# Reading a nanobody interface on an HxlR-type helix-turn-helix protein

The starting design was a 112-residue nanobody set against a bacterial HTH hxlR-type domain-containing protein. All structures and binding outcomes here were computed, and none was checked by experiment.

Target sequence: MKNNLIQYERCATIEKIQKILGGKWKIEILYYLSLRTWRFGELQRQIGDITQSTLTKQLRELETDGFVSRYIYQEIPPKVEYSLTDLGKSFVPILQQMKQWGKENLPHDDNK

Starting nanobody: EVQLVESGGGLVQAGGSLRLSCVASGITLIREENAWYRQPPGNERDWVATIVDDITFYADSVKGRFTVSRDNAKNTLYLQMNSLEPEDTATYYCWDEASDIWGQGTLVTVSS

Folding the sequences together gives this model.
Amino acid sequence: MKNNLIQYERCATIEKIQKILGGKWKIEILYYLSLRTWRFGELQRQIGDITQSTLTKQLRELETDGFVSRYIYQEIPPKVEYSLTDLGKSFVPILQQMKQWGKENLPHDDNK
Amino acid sequence: EVQLVESGGGLVQAGGSLRLSCVASGITLIREENAWYRQPPGNERDWVATIVDDITFYADSVKGRFTVSRDNAKNTLYLQMNSLEPEDTATYYCWDEASDIWGQGTLVTVSS
Repeated sequence: MKNNLIQYERCATIEKIQKILGGKWKIEILYYLSLRTWRFGELQRQIGDITQSTLTKQLRELETDGFVSRYIYQEIPPKVEYSLTDLGKSFVPILQQMKQWGKENLPHDDNK
Repeated sequence: EVQLVESGGGLVQAGGSLRLSCVASGITLIREENAWYRQPPGNERDWVATIVDDITFYADSVKGRFTVSRDNAKNTLYLQMNSLEPEDTATYYCWDEASDIWGQGTLVTVSS
């Protein structure tokens, strides 16, 4: 007996994208980093409801995946900032389309 | 909630040593910037030392005499102060960049 289920082949490219961007906060992290460089604490406060441990983990994952750079400035006193890599910057047009799609299709904040 | 609590200050003769501790709660002291600052009586708060990962940075006035370290198992930042001089007299504060929180300070008095 032949099983006649309709089944699509799993898309390897979408699977990779899912693994890279699957963290709850990664889209928002990439968005804010597209605007400027950030210190860790600034970025955490900008997002607001992300924990320090979650931000640490997701920034590390984005670094490992090649989207984010962590740079230690050798000034006095020293400072550490996060920015997009060239790969991360190449994703910015897609983020802008996501933002535009959201503005057009998702509920607006009707302030009162 | 994030708290930093310094201890280990006191009165010491010139040439002596002290070890300051800063215990953190509500955060984990791993990859983030942590620093010691000091405020001499009647003066501005001055940077003393910073640790990022395992890399340490020092103000010129304390190089070779002070050592900053971090014990992740105890969630504690340390400042080992050797060859103390009267100009090291100050209230010493620990700082966590991620939370932008300071401790209450611990007073170090170095007598001639």

Numbering runs sequentially along each chain rather than following an antibody scheme. The nanobody's framework Trp47 and CDR2 lay against the target's strands and loop from Ile72 to Val80, with binder Asp53 paired to target Arg70. CDR1 and CDR3 met the region around target Arg39 and Phe40, and CDR1 also reached Arg70 and Val80. Each variant was compared with the baseline, the best design up to that point.

## A98H

Ala98 in CDR3 rested against target Phe40. Taken on its own, A98H appeared to strongly disfavor predicted binding. No reliable complex emerged, so the histidine's contacts were unknown. Its ring may have been too bulky for this spot.

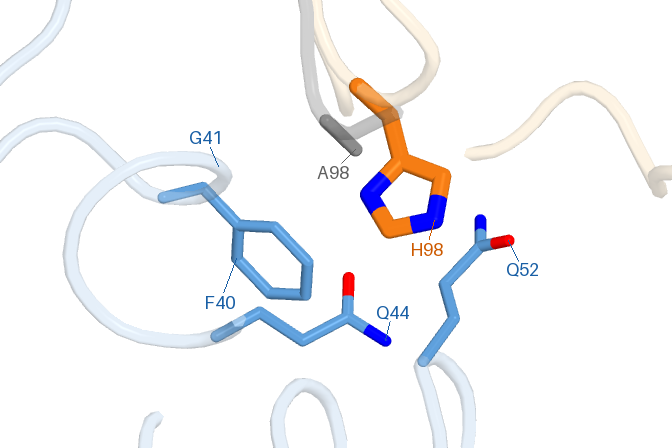
A98H beside target Phe40, Gly41, Gln44 and Gln52, with the old side chain gray, the new orange and target residues blue. In every panel, a dashed line is a polar contact in that particular model; some don't hold up in repeat predictions, and the text doesn't count them.

## E33F

Glu33 in CDR1 formed a salt bridge with target Arg39, lay against Lys79 and Val80, and hydrogen-bonded to the Val80 backbone. The E33F variant was probably far looser than the baseline. It could not be placed confidently, plausibly because phenylalanine can supply neither polar interaction.

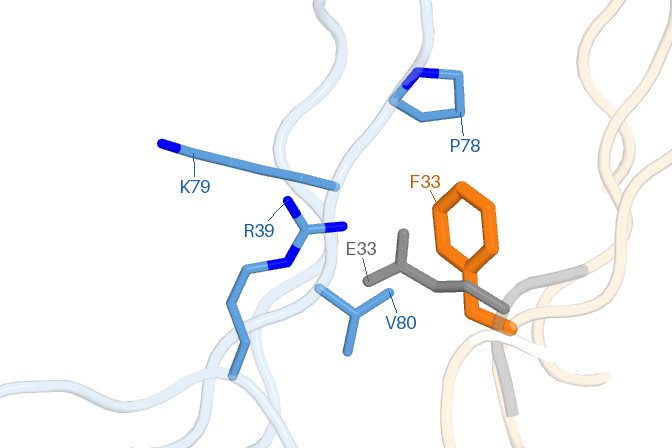
E33F with target Arg39, Pro78, Lys79 and Val80.

## R31N

Arg31 in CDR1 paired with target Glu63, leaned on Arg70 and shared a backbone hydrogen bond with it, while sitting near the positive charges of Arg60 and Arg70. With R31N, the binder was predicted to bind more strongly and became the baseline. Asn31 kept only the backbone bond. Relief from charge repulsion apparently outweighed the lost salt bridge.

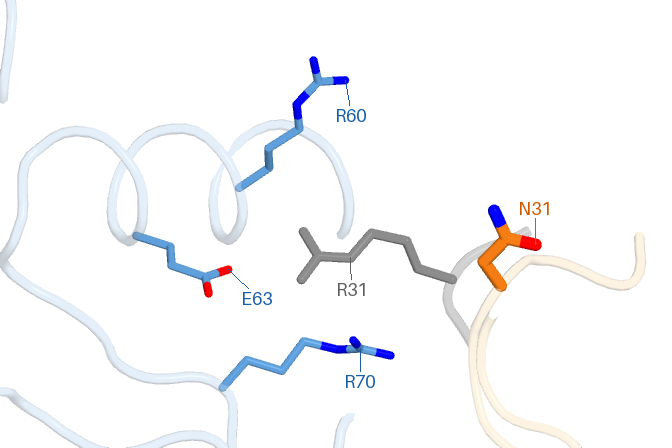
R31N with target Arg60, Glu63 and Arg70.

## I27Y

Ile27 in CDR1 only grazed target Gln52. The prediction for I27Y was poorer binding. Tyrosine made fuller contact with Gln52, so the contacts did not explain the decline.

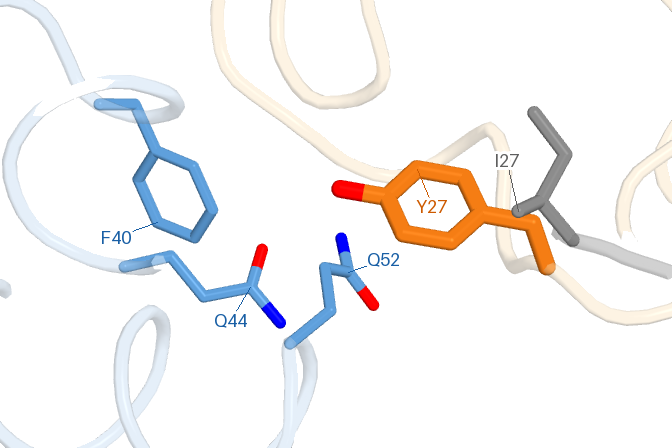
I27Y with target Phe40, Gln44 and Gln52.

## T28D

Thr28 in CDR1 also just brushed target Gln52. Judged against the baseline, the T28D variant's modelled hold was looser. Asp28 gained a backbone hydrogen bond with Gln52, but binder Glu33 lost its contacts with target Lys79 and Val80, including the hydrogen bond. The substitution may have shifted the loop, trading a central interaction for a peripheral one.

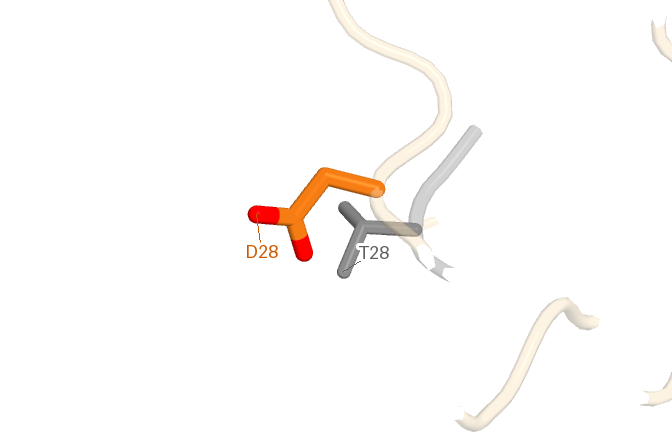
T28D, with no target residue near enough to be drawn.

## V52A

Val52 in CDR2 nestled against target Ile72 and Val80. With V52A, predicted binding suffered greatly, and no dependable pose was found. Removing two methyl groups probably left this hydrophobic patch underfilled.

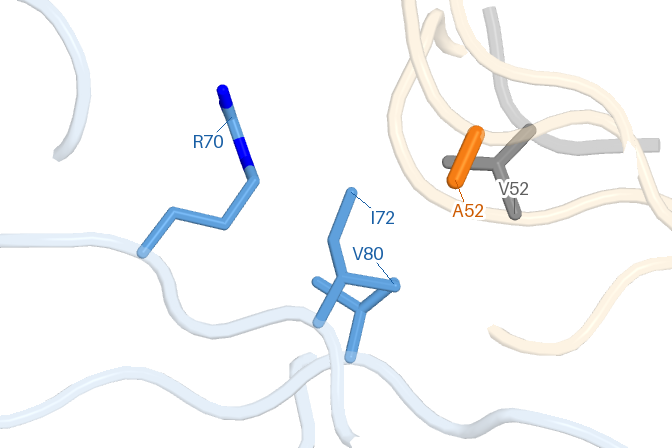
V52A with target Arg70, Ile72 and Val80.

## A98P

In the baseline, binder Ala98 touched target Phe40 and shared a backbone hydrogen bond with Arg45. On its own, A98P appeared to favor binding in the model, and it was carried forward. Pro98 kept both contacts, while binder Thr28 gained a backbone hydrogen bond with target Gln52. Compact proline may have stiffened CDR3 while fitting where histidine could not.

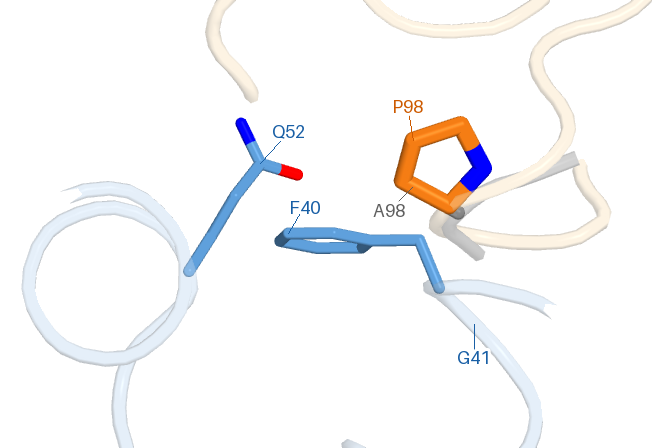
A98P with target Phe40, Gly41 and Gln52.

## E32L+E33W

By now binder Glu32 lay against target Phe40 and Tyr82, hydrogen-bonded to Tyr82 and paired with Arg70. Glu33 still linked target Arg39, Lys79 and Val80. E32L+E33W was probably much looser than the baseline, and gave no credible complex. Removing two acids that faced arginines was a likely cause, though their shares could not be separated.

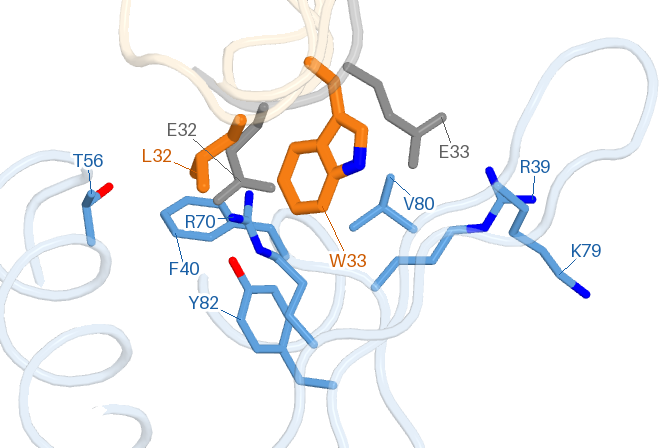
E32L+E33W with target Arg39, Phe40, Thr56, Arg70, Lys79, Val80 and Tyr82.

## I30W+T50V

Ile30 in CDR1 contacted target Phe40 and Gln52, and Thr50 in CDR2 contacted Pro78. The I30W+T50V binder was predicted to bind far more weakly. Its position on the target was uncertain. Tryptophan may have crowded CDR1, but the valine could not be ruled out.

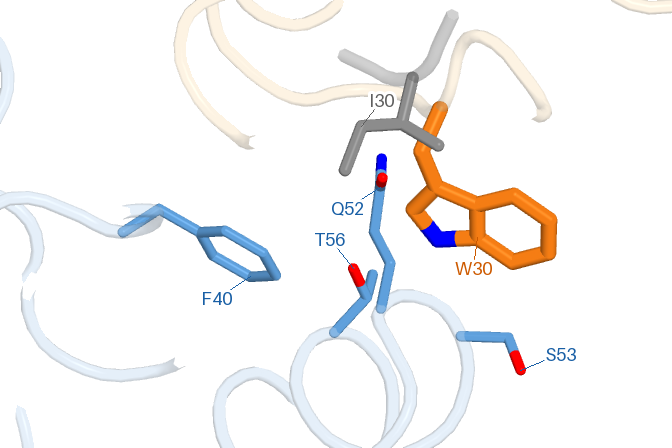
I30W with target Phe40, Gln52, Ser53 and Thr56.

## I30D

This substitution replaced binder Ile30 alone, the side chain lying against target Phe40 and Gln52. The computed result for I30D was poorer binding. Asp30 hydrogen-bonded to Gln52 but left Phe40. Binder Pro98 gained contact with Gln52, and binder Glu32 stopped packing against target Tyr82. A charged group may have been costly to accommodate near the Phe40 ring.

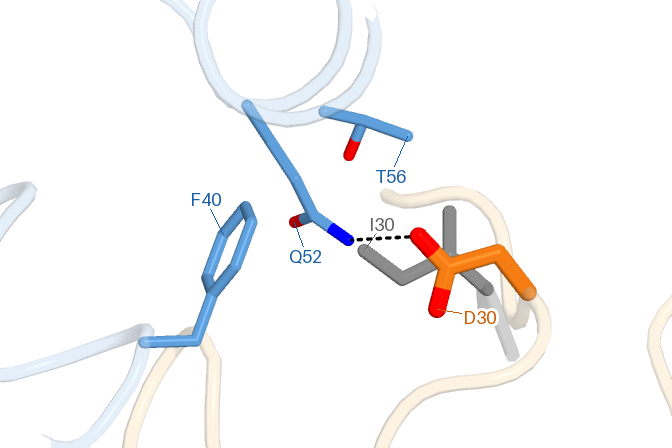
I30D with target Phe40, Gln52 and Thr56.

## E32T+E33A

Binder Glu32 engaged target Phe40, Arg70 and Tyr82, and Glu33 engaged Arg39, Lys79 and Val80. Against the baseline, the E32T+E33A variant's predicted hold was far looser, with no trustworthy pose. Small replacements had fared as badly as large ones, suggesting that lost acidic chemistry mattered more than added bulk.

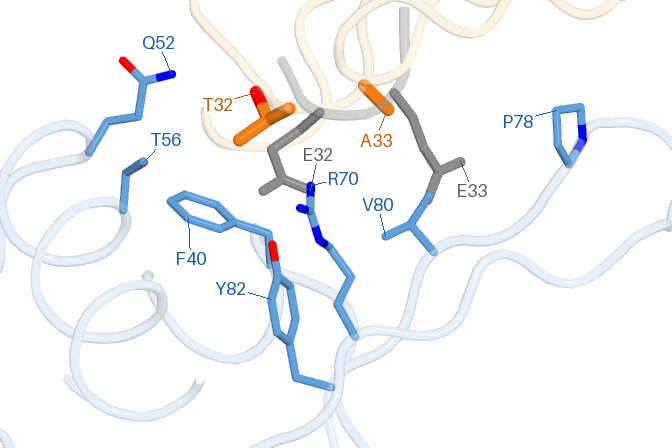
E32T+E33A with target Phe40, Gln52, Thr56, Arg70, Pro78, Val80 and Tyr82.

## I30G+T50W

Binder Ile30 sat against target Phe40 and Gln52, while Thr50 reached only Pro78. With I30G+T50W, predicted binding improved, and both substitutions entered the baseline. Gly30 merely skimmed Gln52, but Trp50 spread across target Ile72, Pro78, Lys79 and Val80.

Elsewhere, binder Glu32 gained a hydrogen bond to target Thr56 and left Tyr82, and binder Pro98 reached Gln52. Binder Asn31 lost its bond with Arg70, and binder Val52 its contact with Ile72. Broader nonpolar coverage was a plausible benefit, although neither substitution was tried alone.

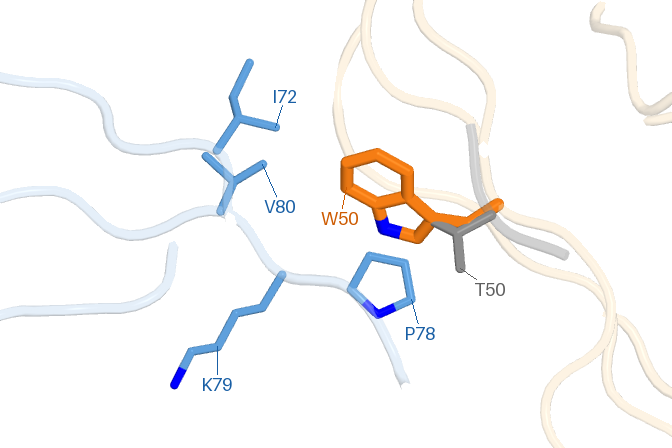
T50W with target Ile72, Pro78, Lys79 and Val80.

## W50F

Binder Trp50 covered target Ile72, Pro78, Lys79 and Val80. By itself, W50F appeared to strongly disfavor predicted binding. Phe50 kept the other contacts but missed Ile72, which binder Val52 touched again. In this background, the larger indole ring seemed necessary to span the patch.

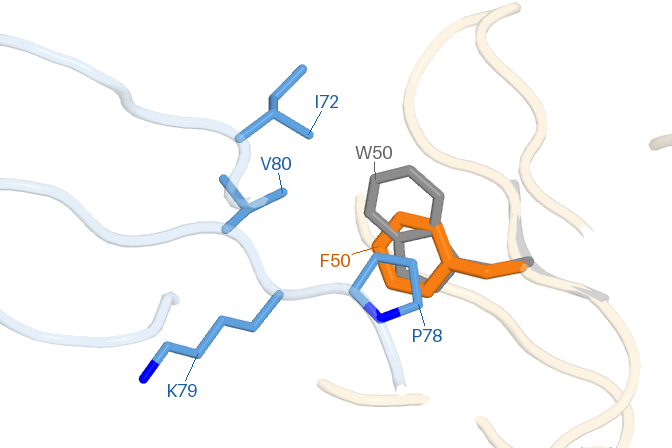
W50F with target Ile72, Pro78, Lys79 and Val80.

## E97L

Glu97 in CDR3 lay along target Arg39, formed a salt bridge with it and hydrogen-bonded to the Gly41 backbone. E97L was probably far looser than the baseline, and no convincing pose resulted. Leucine is similar in size, so the missing carboxylate was the likely reason.

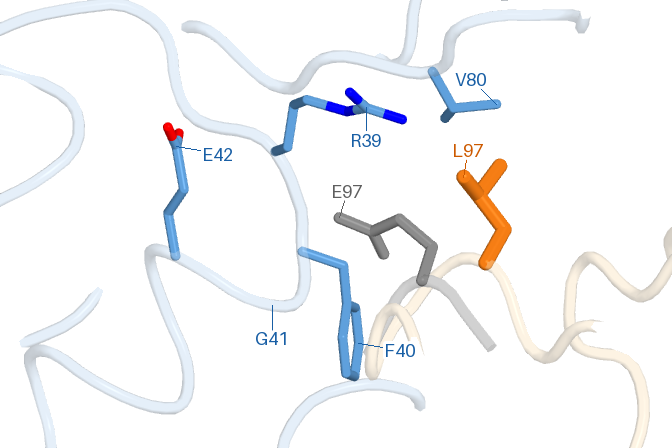
E97L with target Arg39, Phe40, Gly41, Glu42 and Val80.

## F57H+W95I

Phe57 in CDR2 rested on target Gln74 and Pro78, and Trp95 in CDR3 had marginal contact with Arg39. The F57H+W95I binder was expected to bind much more weakly. The complex could not be modelled confidently. Histidine may have covered the target loop poorly, or Trp95 may have supported the nanobody's own structure.

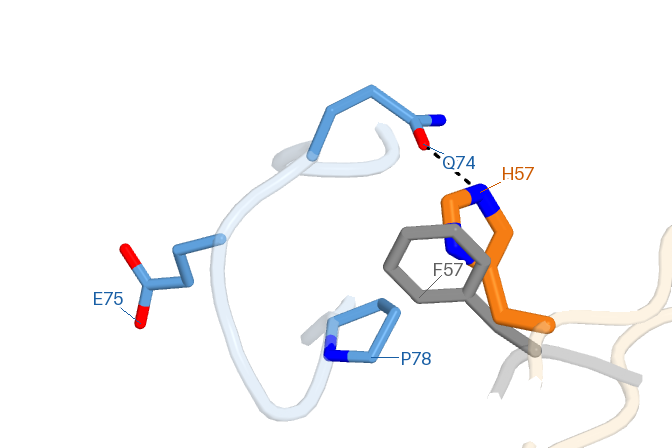
F57H with target Gln74, Glu75 and Pro78.

## E32W+F57Q

Binder Glu32 touched target Phe40 and hydrogen-bonded to Thr56, while Phe57 lay on Gln74 and Pro78. The prediction for E32W+F57Q was much poorer binding.

Trp32 kept the glutamate's contacts and added packing against target Thr56, Arg70 and Tyr82. Gln57 hydrogen-bonded to Gln74 and still touched Pro78. Binder Trp50 gained a hydrogen bond to the Pro78 backbone, while Pro98 lost target Gln52. These mostly richer contacts did not explain the result. Losing an acid near target arginines, or the phenyl ring over the loop, may have contributed.

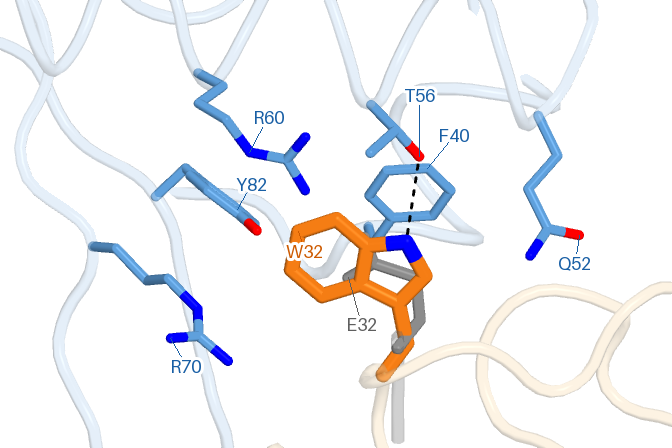
E32W with target Phe40, Gln52, Thr56, Arg60, Arg70 and Tyr82.

## The resulting design

The best design carried I30G+R31N+T50W+A98P. It had a confidently modelled interface and was predicted to bind far better than the start.

Final nanobody: EVQLVESGGGLVQAGGSLRLSCVASGITLGNEENAWYRQPPGNERDWVAWIVDDITFYADSVKGRFTVSRDNAKNTLYLQMNSLEPEDTATYYCWDEPSDIWGQGTLVTVSS

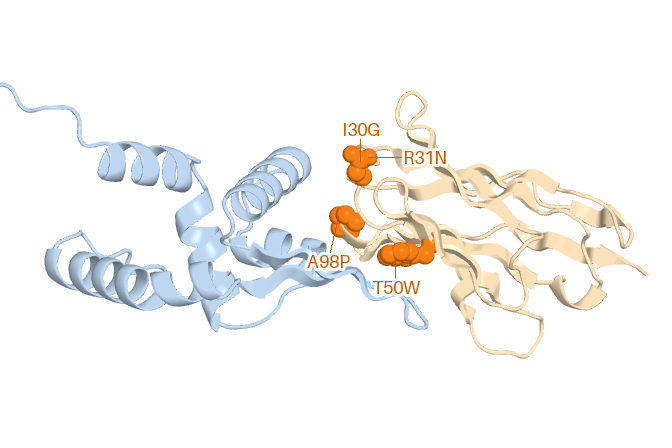
The final complex, with the target pale blue, the binder pale orange and side chains that differ from the start as orange spheres.

## What this target wants from a binder

The predictions favored acids at binder positions 33 and 97, each pairing with target Arg39 and hydrogen-bonding to the target backbone. They also favored keeping Glu32, though it was only changed in combinations.

Over the target surface from Ile72 to Val80, they favored broad nonpolar cover from binder Trp50 and Val52 and, less certainly, Phe57. Binder Trp47 on that surface and Asp53 opposite target Arg70 remained in the interface but were never varied. Beside target Phe40, proline was preferred at binder position 98, and glycine was tolerated at 30 alongside Trp50.

The predictions argued against positive charge at binder position 31, histidine at 98, tyrosine at 27, aspartate at 28 or 30, and shrinking Trp50 or Val52. Extra contacts alone did not ensure better predicted binding.